Biochemist: The target is an XRE family transcriptional regulator from Bacillota: MRNNLRNVRIEKGFKDVEELAGLLGISASYYYKIEQGKRTPSINLAKNIADELDHTVDELFFNNKLDVSSRCQGQSITKEVI

The starting antibody Fv is: VH: QVQLVQSGAEVKKPGSSVKVSCKASGGTLSGSPISWVRQAPGQGLEWMGWINADDGSTNYAQKFQGRVIITADESSNTAYMELNSLKSEDTAVYYCAKRDIDDIDFSSSDFYRATDIWGQGTMVTVSS VL: DIVLTQTPLSLPVSLGDQASISCRSSQSLLFSNGNTYLHWYLQKPGQSPKLLIYKVSRRASGVPDRFSGSGSGTDFTLKISRVEAEDLGVYFCSQKDPNAIYTFGAGTKLELK

Backbone model:
């Protein structure tokens, strides 16, 4: 299970997989298998998912160093707000 | 970066069919849908449909439902658009297009930037 | 189908002018997730269309910052801060609905006076 991917999907307002899958042009079943870790997306599909969710491929598909939980803000690849 | 190379121009009679190919090079068809878009001479753009090679999903514009068949062959890295029962109003340039996402320099306000890749277009002329 | 209405259909300019092109949709393009899938393309004479702006305001790769997009709901605008010769051509807005169905506006021709 790719928990980061699922959590971000829900946070971005895709409560149901079907809306995100539709925007990506894939079936909900195919997307679910990616989220469950049963399928590895192509790099291009991973980038498209990341773009729709406003996150990086690393953030969504690779375990971060979980041990940085409370302090993980520092290496955001998001543009700084200042 | 992927390039999309389309088959050559065709001249067809009314009532016949045309099948246009779109070959990806420098990358794959997978990852995002391949769309087919046409443009009649002096006119705007008209979306026909797409296919996603990842799972074979298709979607078609209602205007073309029943006349268009979009397929993909991953072994040859080629998508196809077949338009049946041709009429003179089907005379157009036919494009394939695909969206790619580039990694970006994080000095910008975006995580990623989109790039569309379009084929060179295929002129299909339906002679009266 | 969602209809996109572009105005003007022809926009004569001088080089260095600011240009502004409008796209109006027949219904709101705001999705329940807060996103809007409204895009802008430029087709230069004799060329395939090229993506300029996606999701209202995001510049595509390689697009200079003199191009900007704005708007919400049903009303959207593309602006060019200083028109250059390479900007001449036909501009199309497009949209993707929740079923991944696309429509295009009729186009706005940006041309020299």
């Amino acid at each position: 299970m790719r928990n980061n991917l699922r959590n971000v999907r829900i946070e971005k307002g895709f409560k149901d997989v079907e809306e995100l899958a539709g925007l990506l042009g894939i079936s909900a079943s195919y997307y679910y298998k990616i989220e469950q870790g049963k399928r590895t997306p192509s790099i291009n599909l991973a980038k498209n998912i990341a773009d729709e969710l406003d996150h990086t491929v690393d953030e969504l598909f690779f375990n971060n160093k979980l041990d940085v939980s409370s302090r993980c803000q520092g290496q955001s690849i998001t543009k700084e707000v200042i | 970066q992927v390039q999309l190379v389309q088959s050559g121009a065709e001249v067809k009679k009314p009532g016949s069919s045309v099948k246009v190919s779109c070959k990806a090079s420098g990358g794959t068809l997978s990852g995002s849908p391949i769309s087919w878009v046409r443009q009649a001479p002096g006119q705007g753009l008209e979306w026909m449909g797409w296919i996603n090679a990842d799972d074979g999903s298709t979607n078609y514009a209602q205007k073309f439902q029943g006349r268009v068949i979009i397929t993909a062959d991953e072994s040859s890295n080629t998508a196809y658009m077949e338009l049946n029962s041709l009429k003179s109003e089907d005379t157009a340039v036919y494009y394939c297009a695909k969206r790619d996402i580039d990694d970006i320099d994080f000095s910008s306000s975006d995580f990623y930037r989109a790039t569309d890749i379009w084929g060179q277009g295929t002129m299909v002329t339906v002679s009266s | 189908d969602i209809v996109l209405t572009q105005t003007p259909l022809s926009l004569p300019v001088s080089l260095g002018d600011q240009a502004s092109i409008s796209c109006r949709s027949s219904q709101s393009l705001l999705f329940s997730n807060g996103n809007t899938y409204l895009h802008w393309y430029l087709q230069k004479p004799g060329q395939s269309p090229k993506l300029l702006i996606y999701k209202v305001s995001r510049r595509a790769s390689g697009v200079p910052d003199r191009f900007s997009g704005s708007g919400s709901g049903t009303d959207f605008t593309l602006k060019i801060s200083r028109v250059e010769a390479e900007d001449l051509g036909v501009y199309f807005c497009s949209q993707k609905d929740p079923n991944a169905i696309y429509t295009f506006g009729a186009g706005t021709k940006l041309e020299l006076k």

Structural biologist: All structures and effects here are computed predictions, judged at the binding interface, rather than measurements.

Biochemist: Numbering each chain sequentially, what do heavy-chain S30K and D54S with light-chain N35G do to binding?

Structural biologist: They are predicted to impair it. Heavy-chain D54 rests against target Y30 and L45, whereas serine keeps only Y30. The pose shifts, and heavy-chain G31 loses its hydrogen bond to target N48. The other two positions make little contact, so I suspect D54S, though this mutant doesn't isolate it.

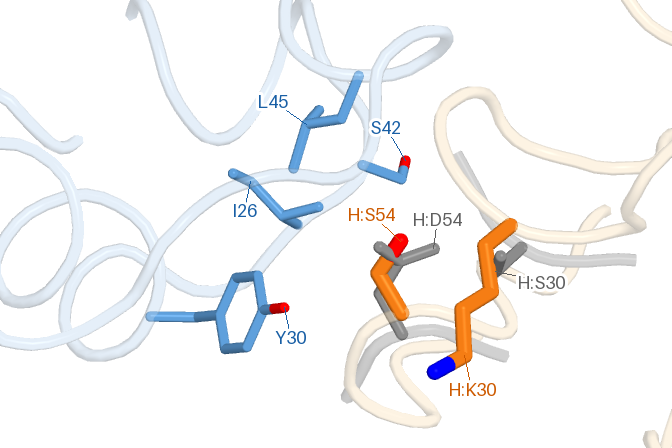
Heavy-chain D54S and S30K near target I26, Y30, S42 and L45, with old side chains gray, new ones orange and target residues blue. Here and below, any dashes link polar atoms that lie close in one sampled model; some don't hold up in repeat predictions, and the text doesn't count them.

Biochemist: Would heavy-chain I101Q raise or lower binding relative to the starting design?

Structural biologist: Lower it, by prediction. Isoleucine lies against target K47, N48 and D51. Glutamine touches target N44 and hydrogen-bonds to N48, but the antibody shifts and loses packing elsewhere. A polar amide seems a poor exchange for hydrophobic contact along this helix.

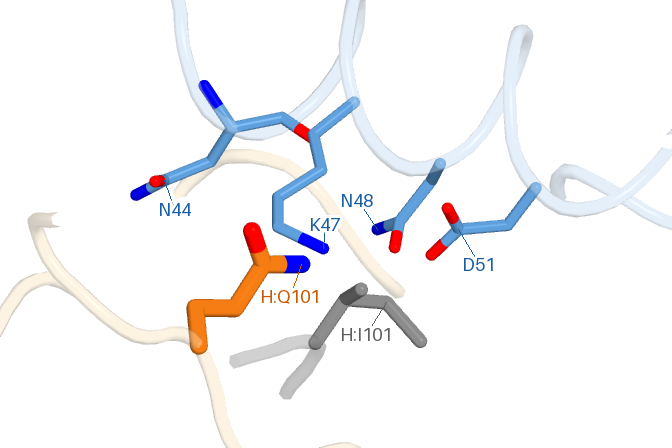
Heavy-chain I101Q with target N44, K47, N48 and D51.

Biochemist: Is the mutant with heavy-chain P33L, D55N and S108L an improvement or a regression?

Structural biologist: A large predicted regression, with no reliable placement on the target. Of the original residues, only D55 is well engaged, contacting target I26 and Y30 and hydrogen-bonding to the S27 backbone. Losing its charge may matter, as may losing proline's rigidity, but I can't separate them.

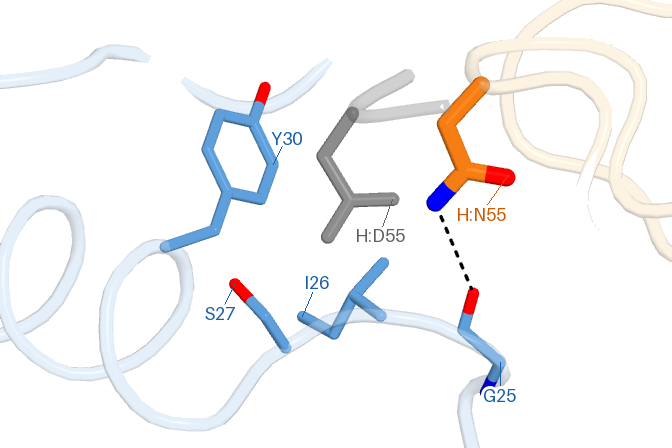
Heavy-chain D55N with target G25, I26, S27 and Y30.

Biochemist: Would heavy-chain S57A loosen the antibody's grip?

Structural biologist: Yes, the modelled grip loosens, so the starting design stays. Serine grazes target G25, I26 and S27; alanine grazes only the first two, and the pose shifts. The hydroxyl may help seat the loop, but such faint contacts explain little.

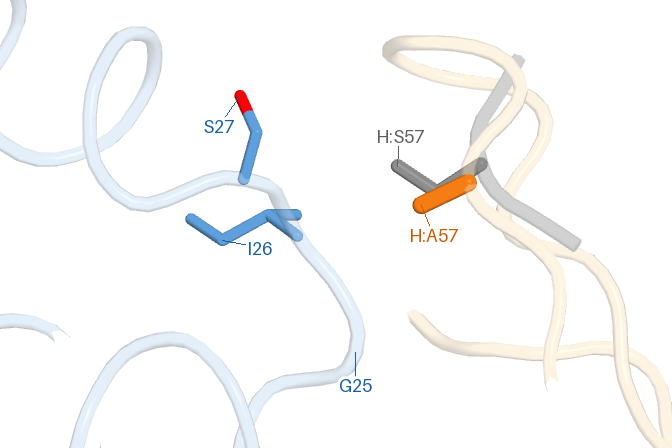
Heavy-chain S57A beside target G25, I26 and S27.

Biochemist: Does the heavy-chain I101L mutant still hold on as well?

Structural biologist: Yes, and even better in the prediction, making it the best design so far. Leucine keeps target K47 and N48, trades D51 for N44, and hydrogen-bonds to K47 through its backbone. As the pose shifts, heavy-chain R99 engages target N48 and D51, and heavy-chain D102 bonds to target N44. Moving the side chain's branch outward probably lets the loop settle better. The packing lost elsewhere with glutamine disappears here too, so that loss alone can't explain glutamine's result.

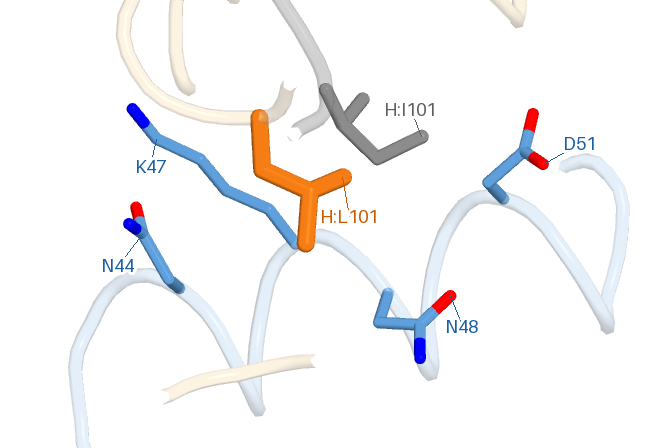
Heavy-chain I101L with target N44, K47, N48 and D51.

Biochemist: On that background, do heavy-chain D54H and I104K with light-chain Y37V push affinity up or down?

Structural biologist: Predicted affinity goes far down, and no dependable pose emerges. Beforehand, heavy-chain D54 hydrogen-bonds to target Y30 and S42, heavy-chain I104 lies against target K47, and light-chain Y37 engages target L23 and E52. Lysine could repel K47, histidine could crowd its site, and valine lacks tyrosine's reach; any might contribute.

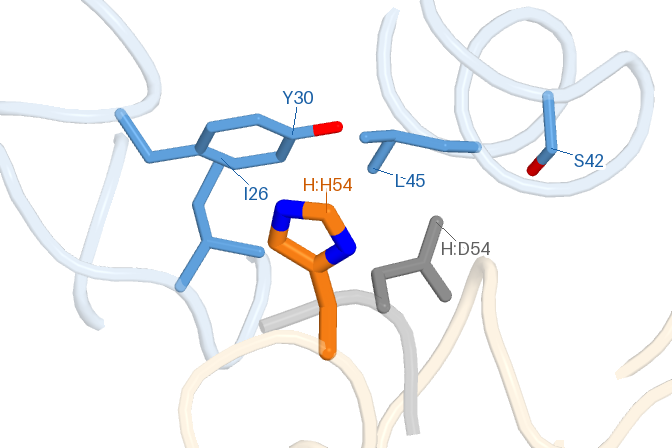
Heavy-chain D54H with target I26, Y30, S42 and L45.

Biochemist: Briefly, heavy-chain L101Y and binding?

Structural biologist: It greatly impairs predicted binding, so leucine stays. Tyrosine reaches target D51 and hydrogen-bonds to N48, but gives up leucine's N44 contact and backbone bond to K47. Despite gains elsewhere, heavy-chain D54 loses both its hydrogen bonds and its packing against target L45. The ring may be too bulky for both loops to sit well.

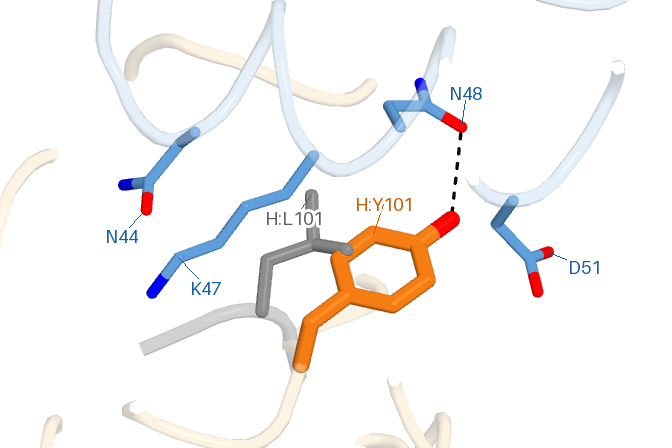
Heavy-chain L101Y with target N44, K47, N48 and D51.

Biochemist: Would heavy-chain W50Y be expected to raise or lower binding?

Structural biologist: It is expected to raise it, and it is carried forward. Both rings lie against target G25, while heavy-chain N52 exchanges a bond to that glycine's backbone for contact with target I26. The smaller ring may fit this loop more comfortably, though the contacts offer no clear explanation.

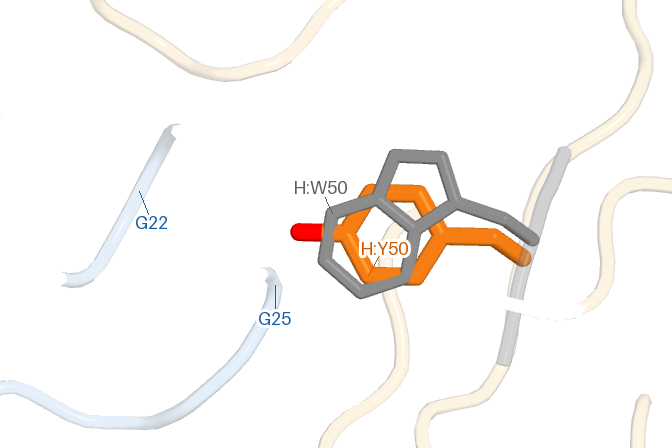
Heavy-chain W50Y with target G22 and G25.

Biochemist: Is heavy-chain S109R an improvement or a regression?

Structural biologist: Neither; it is predicted to perform on par and isn't kept. Serine and arginine both merely brush target T56, so the added charge apparently finds no steady partner.

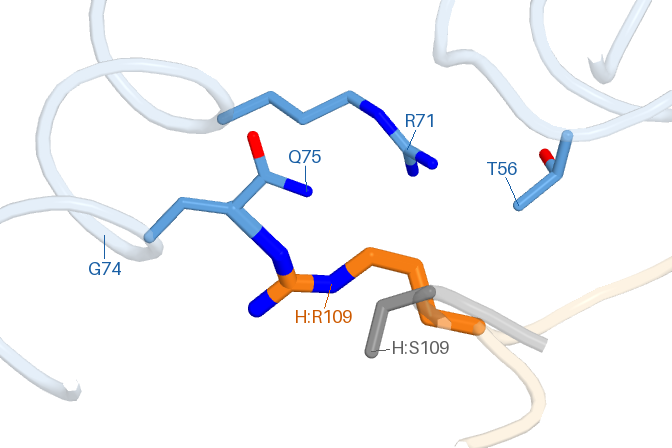
Heavy-chain S109R with target T56, R71, G74 and Q75.

Biochemist: Would a mutant combining heavy-chain D102T, S109R and A114Q lose grip?

Structural biologist: No, its computed grip tightens, and it becomes the best design so far. Arginine now forms salt bridges with target D51 and D54 and leans against H55. Heavy-chain position 102 swaps a bond to target N44 for a backbone bond to K47, and glutamine bonds to target D51 where alanine had no lasting contact. Since arginine alone made no difference, one or both companions probably help position it at this acidic patch.

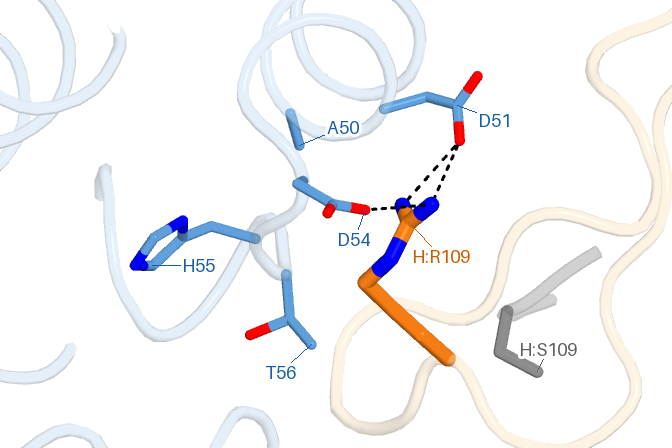
Heavy-chain S109R with target A50, D51, D54, H55 and T56.

Biochemist: With heavy-chain R109H, does that design hold on as well as before?

Structural biologist: No, it is predicted to hold less well. Histidine rests against target T56, and both salt bridges vanish. Shorter and mostly uncharged, it seems unable to stand in for arginine.

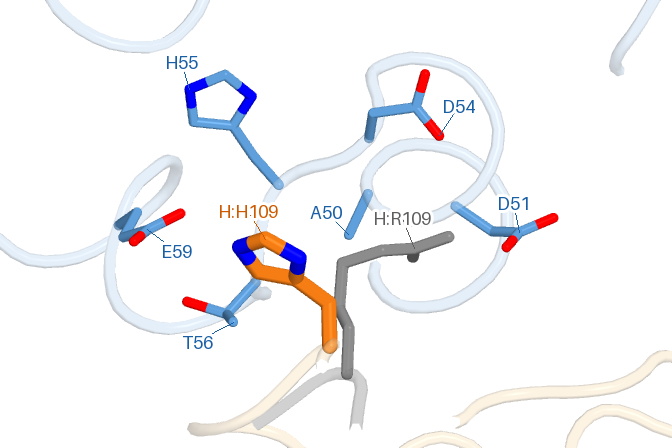
Heavy-chain R109H with target D51, D54, H55 and T56.

Biochemist: Do heavy-chain R109S and light-chain F31Y and Y37N together move affinity up or down?

Structural biologist: Far down, as modelled. Serine loses the salt bridges, and asparagine only skims target L23, where light-chain Y37 held both L23 and E52. Backbone bonds from the heavy-chain CDR3 loop also go. Light-chain Y31 adds contact with target E19, and light-chain K55 pairs with target E52, evidently without compensating. No single replacement can be blamed.

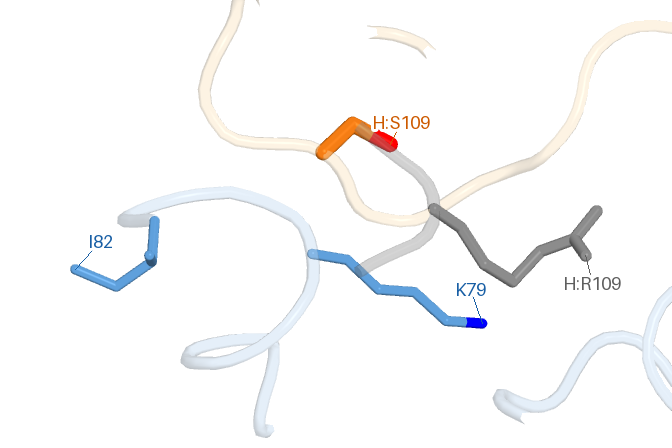
Heavy-chain R109S with target K79 and I82, the old binder overlaid on the new pose.

Biochemist: What does heavy-chain D54Y do to binding?

Structural biologist: It severely impairs predicted binding, leaving no trustworthy pose. Aspartate bonds to target S42, touches L45 and bonds through its backbone to Y30. A large ring plausibly can't fit that arrangement.

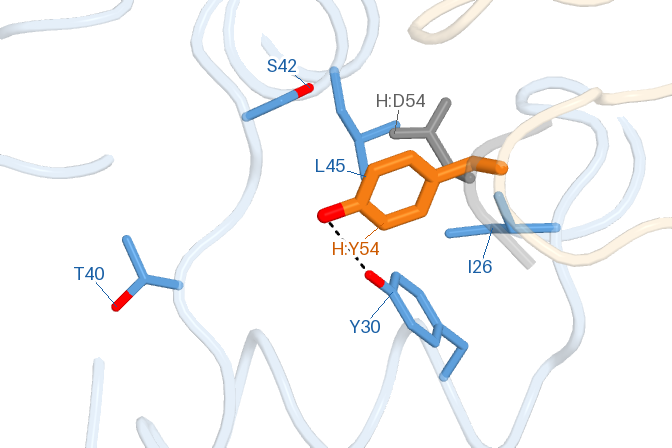
Heavy-chain D54Y with target I26, Y30, T40, S42 and L45.

Biochemist: Would heavy-chain R109S alone raise or lower binding relative to the best design so far?

Structural biologist: Lower it, the prediction says. Serine only grazes target T56, and the bridges to target D51 and D54 disappear. This isolates a contribution from arginine in this background. The drop is smaller than when the two light-chain replacements came along, suggesting that at least one of those did further harm.

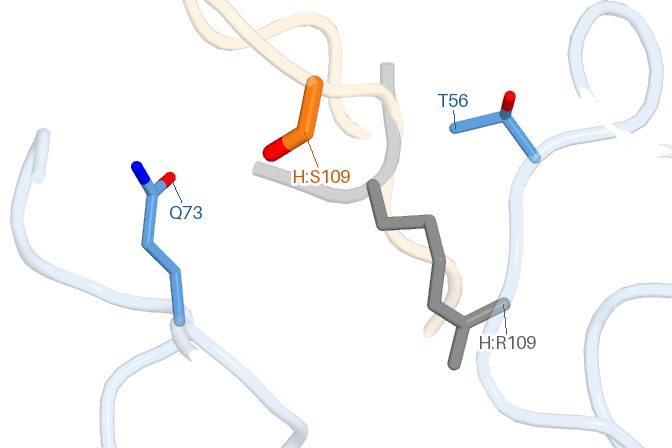
Heavy-chain R109S with target T56 and Q73, the old binder overlaid on the new pose.

Biochemist: Is heavy-chain D54P an improvement or a regression?

Structural biologist: A large computed regression, with the pose too uncertain to interpret. Proline has no polar side chain to offer target S42, and its constrained backbone may disturb the bond to target Y30. Bulk is probably not the only concern here.

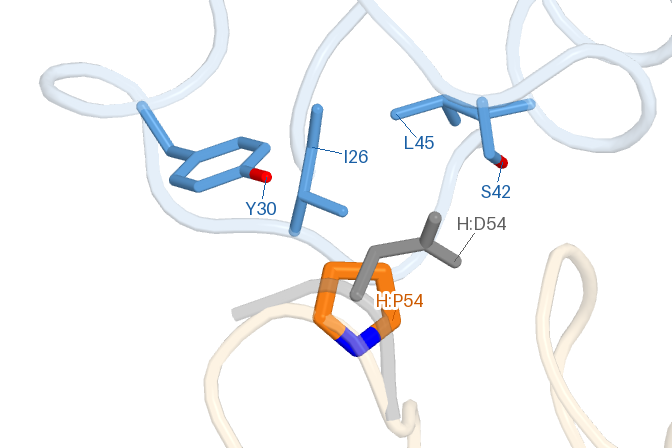
Heavy-chain D54P with target I26, Y30, S42 and L45.

Biochemist: Would the heavy-chain G31Y mutant lose grip?

Structural biologist: Yes, its predicted grip loosens greatly. Glycine's backbone bonds to target N48. With tyrosine, the antibody adopts a different pose, in which that residue contacts target Y30 and bonds to R39 and the S27 backbone. The original arrangement may lack room for a ring, and the new contacts apparently don't repay its loss.

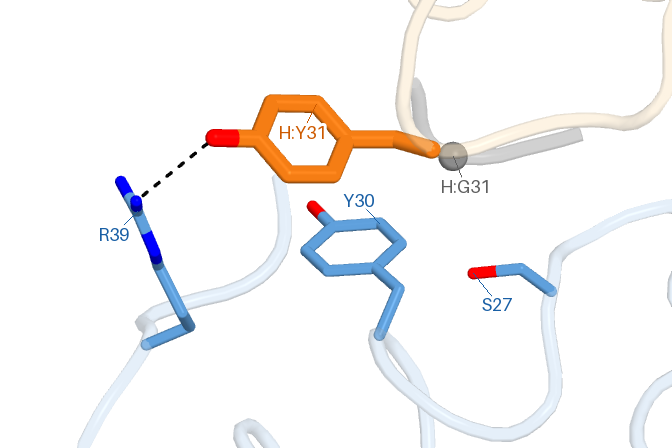
Heavy-chain G31Y with target S27, Y30 and R39, the old binder overlaid on the new pose.

Biochemist: Which design comes out best overall?

Structural biologist: The one with heavy-chain W50Y, I101L, D102T, S109R and A114Q. It is predicted to bind far better than the start, with a confidently modelled interface.

Its sequence is: VH: QVQLVQSGAEVKKPGSSVKVSCKASGGTLSGSPISWVRQAPGQGLEWMGYINADDGSTNYAQKFQGRVIITADESSNTAYMELNSLKSEDTAVYYCAKRDLTDIDFSSRDFYRQTDIWGQGTMVTVSS VL: DIVLTQTPLSLPVSLGDQASISCRSSQSLLFSNGNTYLHWYLQKPGQSPKLLIYKVSRRASGVPDRFSGSGSGTDFTLKISRVEAEDLGVYFCSQKDPNAIYTFGAGTKLELK

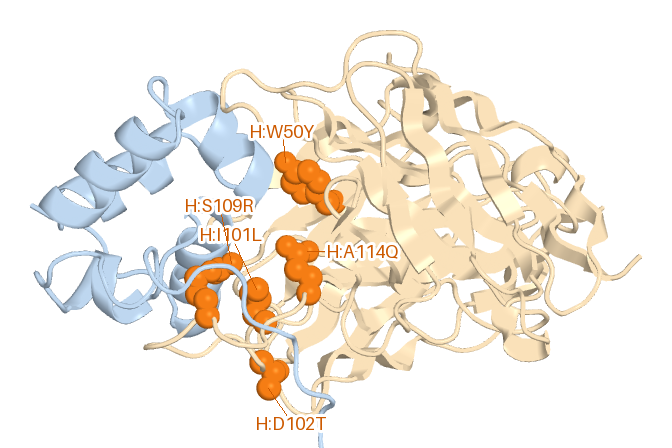
The whole final complex, with the target pale blue, the binder pale orange and side chains that differ from the start as orange spheres.

Biochemist: What does this target want from a binder?

Structural biologist: Along the target helix from N44 to D51, the predictions favor a medium-sized aliphatic side chain at heavy-chain 101, with leucine ahead of isoleucine, glutamine and tyrosine. They favor arginine's long, positive side chain at heavy-chain 109 for target D51 and D54, in the company of heavy-chain T102 and Q114. In the same loop, hydrophobic I104 and F106 lie against target K47, though neither is tested alone.

Around target G25 to Y30, they favor tyrosine over tryptophan at heavy-chain 50 and small polar residues nearby: serine at 57 and especially aspartate at 54, which also reaches target S42. Heavy-chain G31 is best left small. Light-chain Y37 offers a ring and hydroxyl to target L23 and E52 and looks worth keeping, although that evidence comes from combined replacements.

The predictions disfavor bulky rings at heavy-chain 31, 54 and 101, proline at 54, and giving up the arginine once it has acidic partners.